The surface that this nanobody covers on its target, a Nitrosopumilus output domain-containing protein from a Thermoprotei archaeon, is mostly helical, with a few loop residues alongside. All structures and binding outcomes here are computed, and none is measured.

Target sequence: MSEKRELVRNFLKEVLSEVFAPSFYVVLEYHTSKMLGEDFADCLMRDPRKAYEIMTKVLNSEYTVHILDSLVSRHLESLGIDIKDSIMKLKEGDNKLIILAAEKYFKLRRRK

Starting nanobody: EVQLVESGGGLVQAGGSLRLSCVASGIKLDESPIAWYRQPPGNERDWVATIFGSFIIYADSVKGRFTVSRDNAKNTLYLQMNSLEPEDTATYYCWDAINRIWGQGTLVTVSS

A model of the two together, with the target as the first chain:
Amino acid sequence: MSEKRELVRNFLKEVLSEVFAPSFYVVLEYHTSKMLGEDFADCLMRDPRKAYEIMTKVLNSEYTVHILDSLVSRHLESLGIDIKDSIMKLKEGDNKLIILAAEKYFKLRRRK
Amino acid sequence: EVQLVESGGGLVQAGGSLRLSCVASGIKLDESPIAWYRQPPGNERDWVATIFGSFIIYADSVKGRFTVSRDNAKNTLYLQMNSLEPEDTATYYCWDAINRIWGQGTLVTVSS
Repeated sequence: MSEKRELVRNFLKEVLSEVFAPSFYVVLEYHTSKMLGEDFADCLMRDPRKAYEIMTKVLNSEYTVHILDSLVSRHLESLGIDIKDSIMKLKEGDNKLIILAAEKYFKLRRRK
Repeated sequence: EVQLVESGGGLVQAGGSLRLSCVASGIKLDESPIAWYRQPPGNERDWVATIFGSFIIYADSVKGRFTVSRDNAKNTLYLQMNSLEPEDTATYYCWDAINRIWGQGTLVTVSS
């Protein structure tokens, strides 16, 4: 359980830094800590809908979250990982795709 | 075709101010995450700030001194740099996350 959480944390740190902004995960952590007293990865694993809500508040719109999701999906595709909508599924309470994406992401990096 | 063109660089004394412009063509700046980066002489590119919609985030080293703004009618992104320090000396670039396109850069030199 904590292993999957750490994979998702590190996945988000690396991928969001590459496709959006290096400090963005820190902003998510700050707001999550301030609102809930837990880190963002813990929130995402426990309550994916709440994690989606935090992203929407930080980015000020669902449209912006959707664009971020498409940037992540495109980055994964460039790595040979055919997973789409991993962030948008959080809105439905489903963290399974983002966990799978994180697992595949680090599996490919280890083979390199 | 997508192009980003930076301007406004020059020589300025420490404590001074400068405003950089990034004019975009082939994309609408309000529909893409756009970033400012800088490359100090002999060093790697460092992230400065990202704007996406109404979301703006800054690197800690420039927070409080630099301000990003956007003029959608002119399709232009600005970087207002105040309280400049010699460590701010760099070539400044804008970057479009969706198309992964860099501008040509504009040189800022801050003398002591």

Numbering runs sequentially along each chain rather than by an antibody scheme. Every substitution is made in the nanobody, and each candidate is built from and compared with the baseline, the best design so far. The starting design has no reliably predicted binding position.

## Candidate 1

Problem: What does E31L do in CDR1?

Solution: It is predicted to bind better and becomes the baseline. The glutamate version cannot be placed with confidence, while leucine just grazes target Y63. Removing a charge beside this aromatic ring may help, though so light a contact explains little.

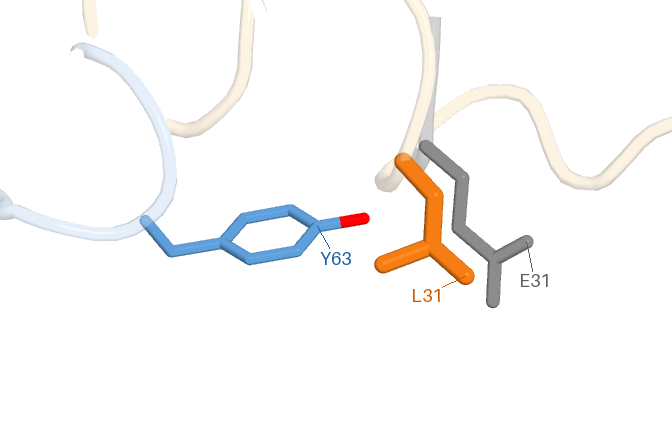
E31L near target Y63, with the old side chain gray, the new one orange and target residues blue. Only one of the repeated predictions is pictured each time, with dashes for its possible hydrogen bonds; a bond that most other predictions lack is treated as absent in the text.

## Candidate 2

Problem: How does I98W in CDR3 fare?

Solution: It scores above the baseline and is kept. Tryptophan retains isoleucine's contact with target I67 and its backbone hydrogen bond to R74, and also packs against S70, L71 and R74. The broad ring probably covers this helix more fully. Binder P33 shifts from target I67 to L71, and binder T50 gains packing on F20.

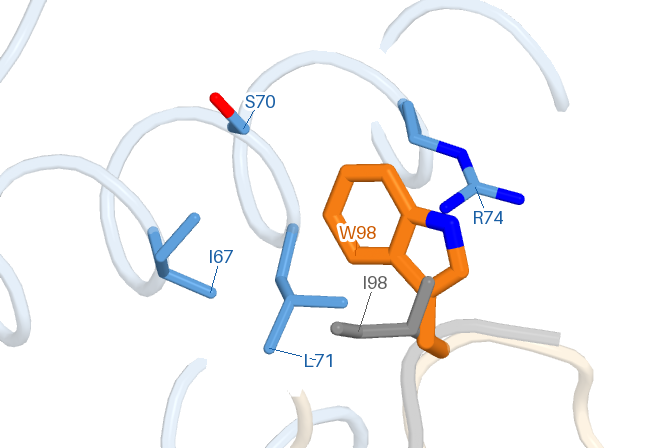
I98W with target I67, S70, L71 and R74.

## Candidate 3

Problem: What follows from F52L in CDR2?

Solution: Predicted binding improves, and leucine is carried forward. Both side chains rest on target F20, T64 and I67, while binder W98 loses touch with I67. Leucine may fit this largely nonpolar spot more comfortably, but the contacts do not explain the gain.

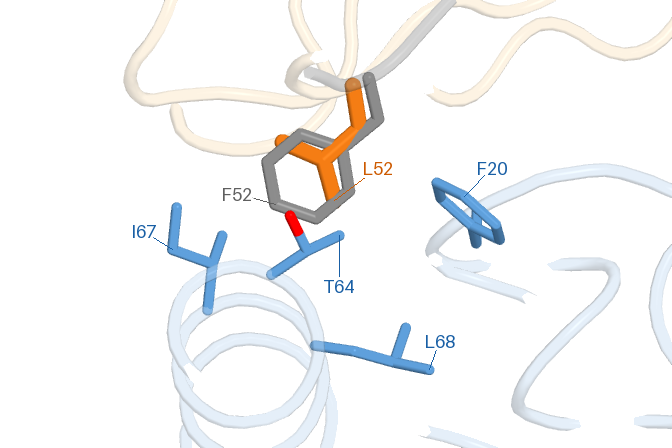
F52L with target F20, T64, I67 and L68.

## Candidate 4

Problem: What is the effect of T50F in CDR2?

Solution: It is predicted to bind worse, so threonine stays. Threonine packs on target F20 and hydrogen-bonds to its backbone. Phenylalanine touches F20 and A21 but has no hydroxyl for that bond, a likely cost. Binder P33 also loses contact with F20.

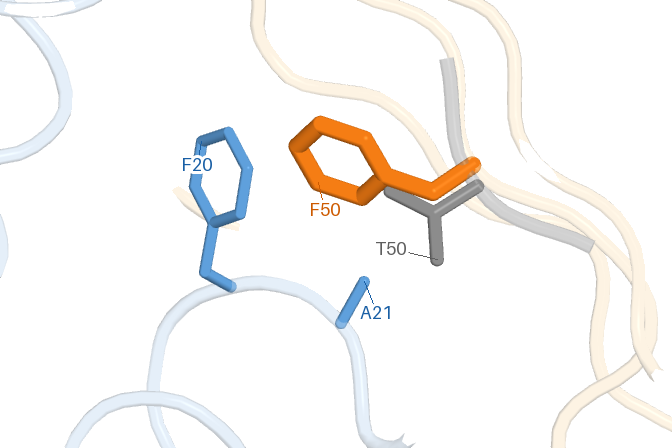
T50F with target F20 and A21.

## Candidate 5

Problem: How does F55M in CDR2 compare?

Solution: It scores far below the baseline. Phenylalanine nestles among target F20, F24, V58 and L59. Methionine misses F20, and the hydrogen bond from binder S54 to target N60 disappears. A flexible chain seems a poor stand-in for a ring here.

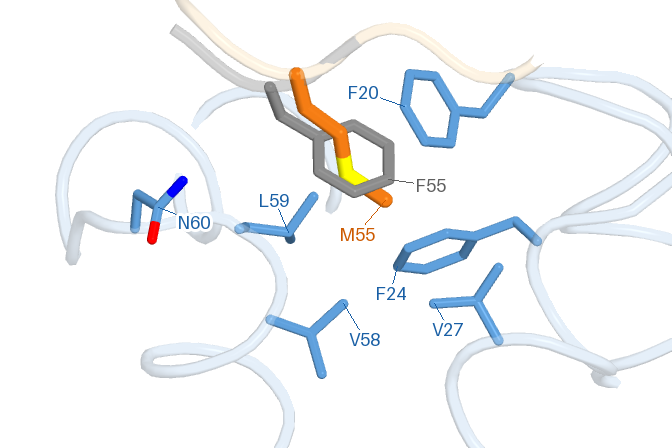
F55M with target F20, F24, V27, V58, L59 and N60.

## Candidate 6

Problem: What happens with F55H?

Solution: Predicted binding is much worse. Histidine keeps target F20, V58 and L59 and hydrogen-bonds to the V58 backbone, but loses F24. The S54 bond to target N60 goes too, and binder I57 trades target S23 for F20. This smaller, more polar ring probably suits the hydrophobic cluster poorly.

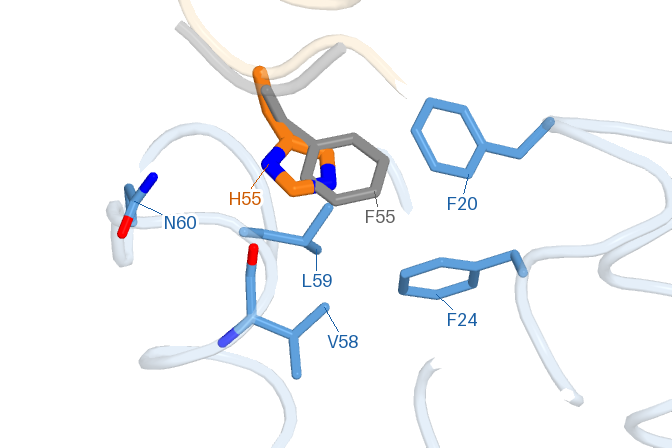
F55H with target F20, F24, V58, L59 and N60.

## Candidate 7

Problem: Where does T50D leave the design?

Solution: It lands far below the baseline, with no dependable model of the complex. Threonine's hydroxyl can donate a hydrogen bond to the backbone of target F20. Charged aspartate cannot, and would probably be costly to bury there.

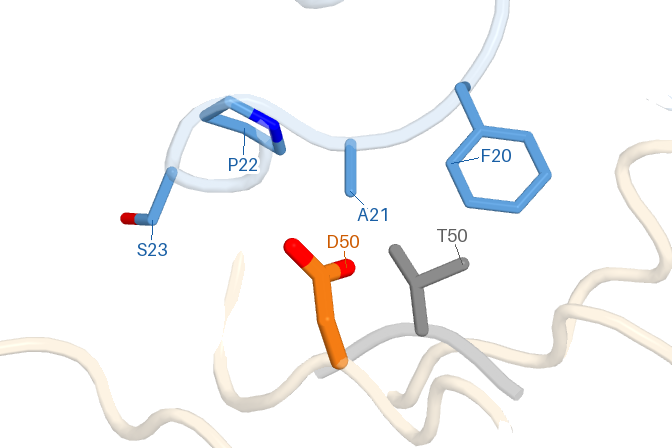
T50D with target F20, A21, P22 and S23.

## Candidate 8

Problem: What does R100L do in CDR3?

Solution: It is predicted to bind far worse, and the nanobody's placement becomes uncertain. Arginine only brushes target H75, so its contacts do not account for the drop.

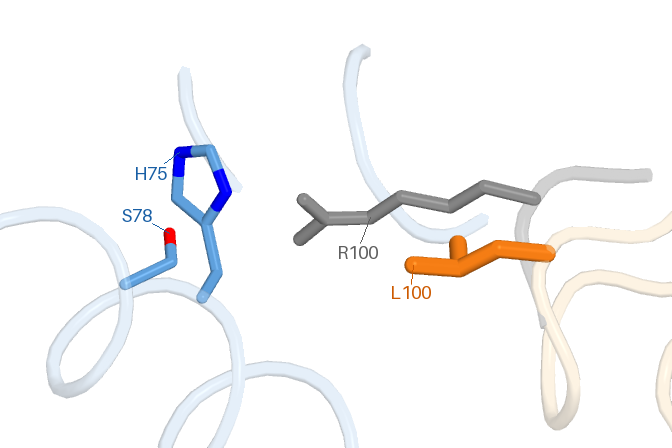
R100L with target H75 and S78.

## Candidate 9

Problem: How does F55P fare in CDR2?

Solution: It scores well below the baseline and yields no trustworthy binding position. Proline probably cannot span target F20, F24, V58 and L59 as phenylalanine does, and its constrained backbone may distort the loop.

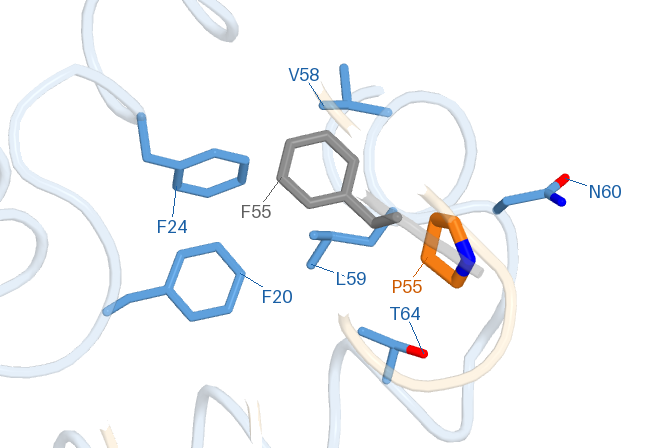
F55P with target F20, F24, V58, L59, N60 and T64.

## Candidate 10

Problem: What comes of F55I?

Solution: Predicted binding falls sharply, and F55 remains. Isoleucine touches target L59 and N60, giving up F20, F24 and V58, while binder I57 moves from target S23 to F20. Hydrophobicity alone appears insufficient, since every replacement tried loses part of phenylalanine's reach.

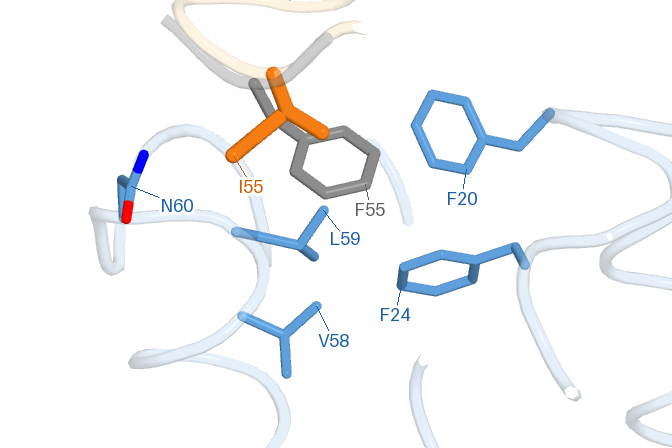
F55I with target F20, F24, V58, L59 and N60.

## Candidate 11

Problem: What is the result of W98E in CDR3?

Solution: It is predicted to bind much worse, so tryptophan stays. Glutamate packs on target R74 and forms a salt bridge with it, but loses S70, L71 and the backbone hydrogen bond to R74. An ion pair apparently cannot replace the ring's broad coverage.

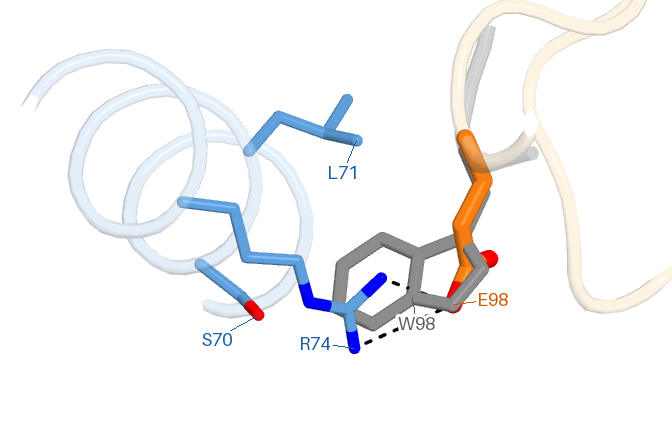
W98E with target S70, L71 and R74.

## Candidate 12

Problem: How does L31I/A97L, spanning CDR1 and CDR3, compare?

Solution: The pair scores far above the baseline and replaces it. L31 only skims target Y63 and I67, whereas I31 packs on Y63. A97 barely reaches target V19 and L71, whereas L97 packs on F20 and bonds to R74 through its backbone. Binder P33 loses F20. Firmer nonpolar packing is a plausible cause, but neither substitution can be credited alone.

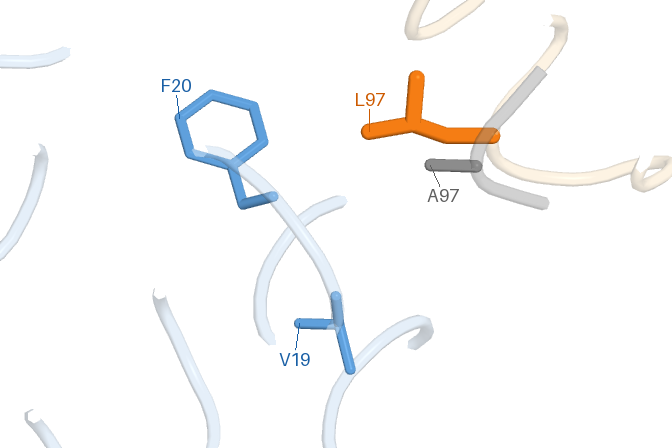
A97L with target V19 and F20.

## Candidate 13

Problem: What does L97Y do in CDR3?

Solution: It is predicted to bind far worse. Tyrosine keeps the packing on target F20, adds V19 and hydrogen-bonds to the F20 backbone, yet leucine's backbone bond to R74 is lost. The larger ring may push the loop out of position.

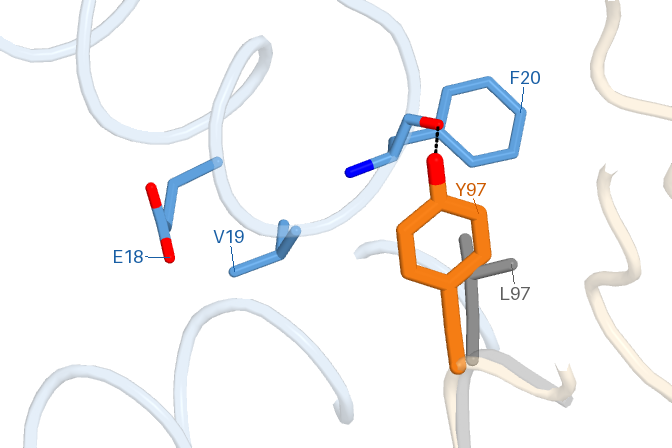
L97Y with target E18, V19 and F20.

## Candidate 14

Problem: What follows from L97K?

Solution: This candidate scores far below the baseline. Lysine lies against target V19 and F20 but lacks the backbone bond to R74. That loss, and a charge beside nonpolar residues, probably both count against it.

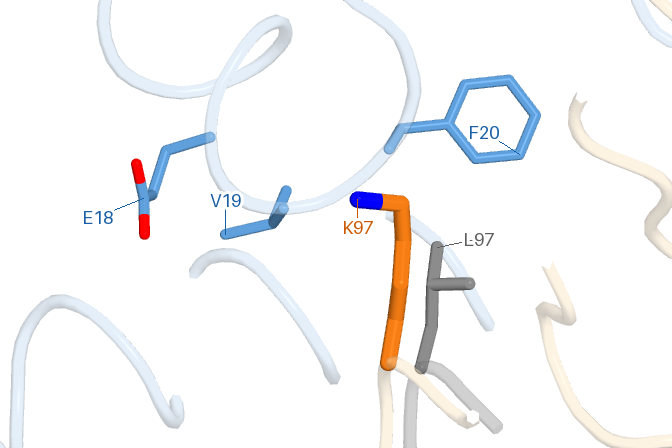
L97K with target E18, V19 and F20.

## Candidate 15

Problem: How does I31W in CDR1 fare?

Solution: It scores about level with the baseline, which keeps isoleucine. Both side chains pack on target Y63, suggesting room for a larger hydrophobic group but no reward for it.

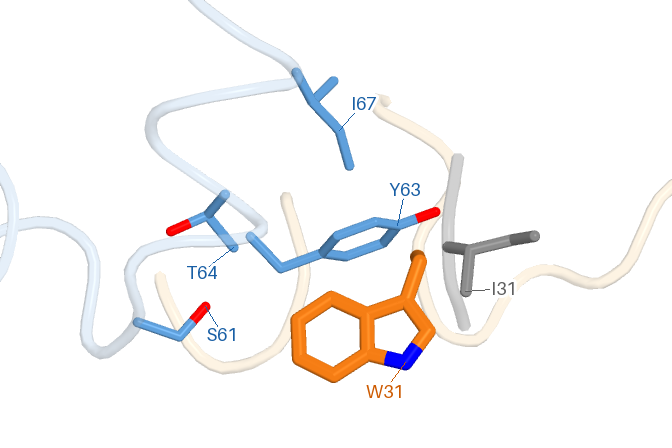
I31W with target S61, Y63, T64 and I67.

## Candidate 16

Problem: What is the effect of L97Q in CDR3?

Solution: Predicted binding is worse, so leucine stays. Glutamine packs on target V19 and hydrogen-bonds to the E18 backbone, giving up F20 and the bond to R74. Binder P33 also loses target I67. All three replacements for leucine forfeit the R74 bond, hinting that its shape helps seat the loop.

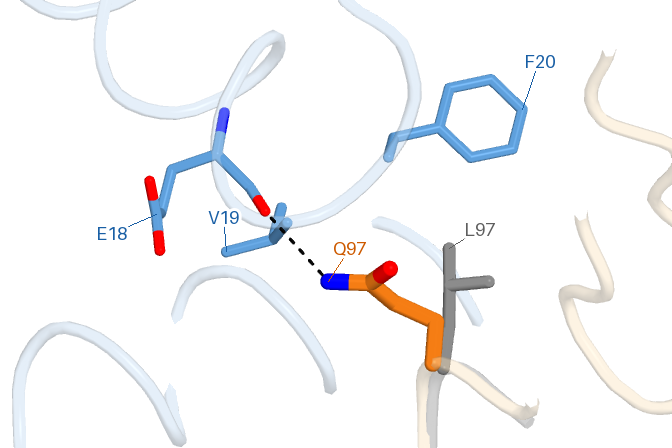
L97Q with target E18, V19 and F20.

## Candidate 17

Problem: What happens with P33R in CDR1?

Solution: It scores below the baseline, and proline is retained. Proline packs on target I67 and L71, while arginine scarcely meets I67. Binder L52, I57 and L97 gain contacts, but I31 leaves target Y63, I57 leaves V27 and the S54 bond to N60 breaks. The long, charged side chain seems to unsettle the fit.

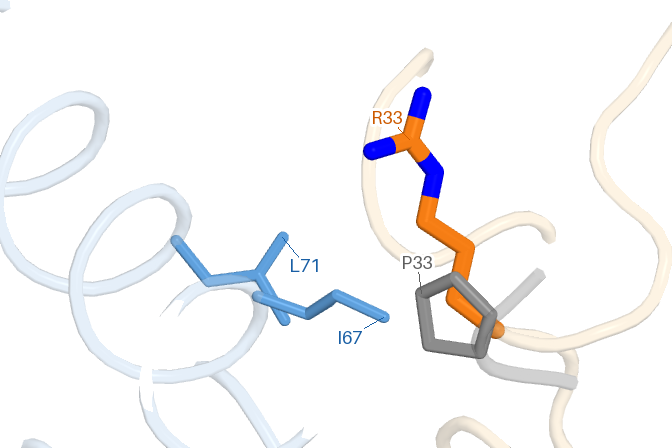
P33R with target I67 and L71.

## Candidate 18

Problem: How does I57L/W98F, in CDR2 and CDR3, compare?

Solution: The pair is predicted to bind worse and is not kept. Leucine matches isoleucine's contacts with target S23, F24 and V27. Phenylalanine keeps tryptophan's contacts with target L71 and R74, including the backbone bond, but loses S70. Binder L97 also loses its bond to R74. The smaller ring may be responsible, though the substitutions are not tested separately.

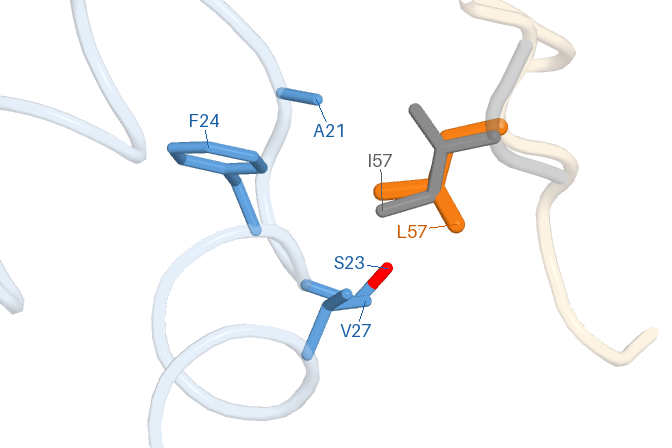
I57L with target A21, S23, F24 and V27.

## What the target favors

The best design is candidate 12, carrying E31I/F52L/A97L/I98W. It has a confidently modelled interface and is predicted to bind far better than the start.

Final nanobody: EVQLVESGGGLVQAGGSLRLSCVASGIKLDISPIAWYRQPPGNERDWVATILGSFIIYADSVKGRFTVSRDNAKNTLYLQMNSLEPEDTATYYCWDLWNRIWGQGTLVTVSS

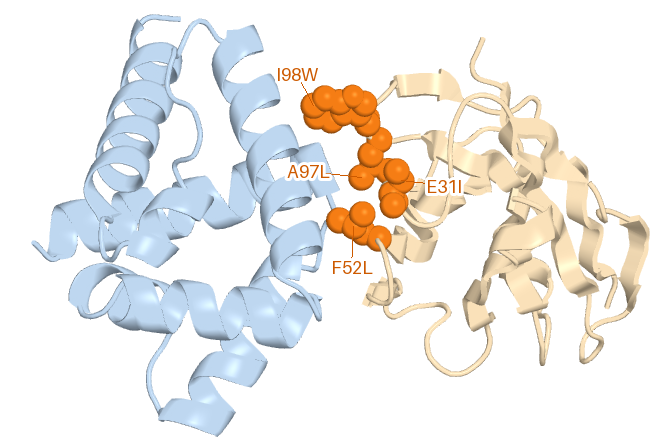
The final complex, with the target pale blue, the nanobody pale orange and side chains that differ from the start as orange spheres.

The predictions favor close hydrophobic packing around target F20, shared by binder T50, L52, F55 and L97. Position 55 is best served by phenylalanine, which also reaches target F24, V58 and L59. Position 50 favors threonine, with its hydrogen bond to the F20 backbone, and positions 52 and 97 favor leucine.

Along the helix bearing target Y63 to R74, the models favor isoleucine or tryptophan at binder position 31, proline at 33 and tryptophan at 98, with the backbones of 97 and 98 both bonding to R74. Binder I57 covers target S23, F24 and V27, S54 bonds to N60, and framework W47 packs on the A21 to S23 loop, although the last two are never varied. Binder R100 is preferred over leucine despite lying near the like-charged target R74.

The predictions argue against the charged residues tried at binder positions 33, 50, 97 and 98, bulky rings at 50 and 97, and every tested replacement for F55. Here, a new hydrogen bond or salt bridge does not make up for the packing or backbone bonds lost in gaining it.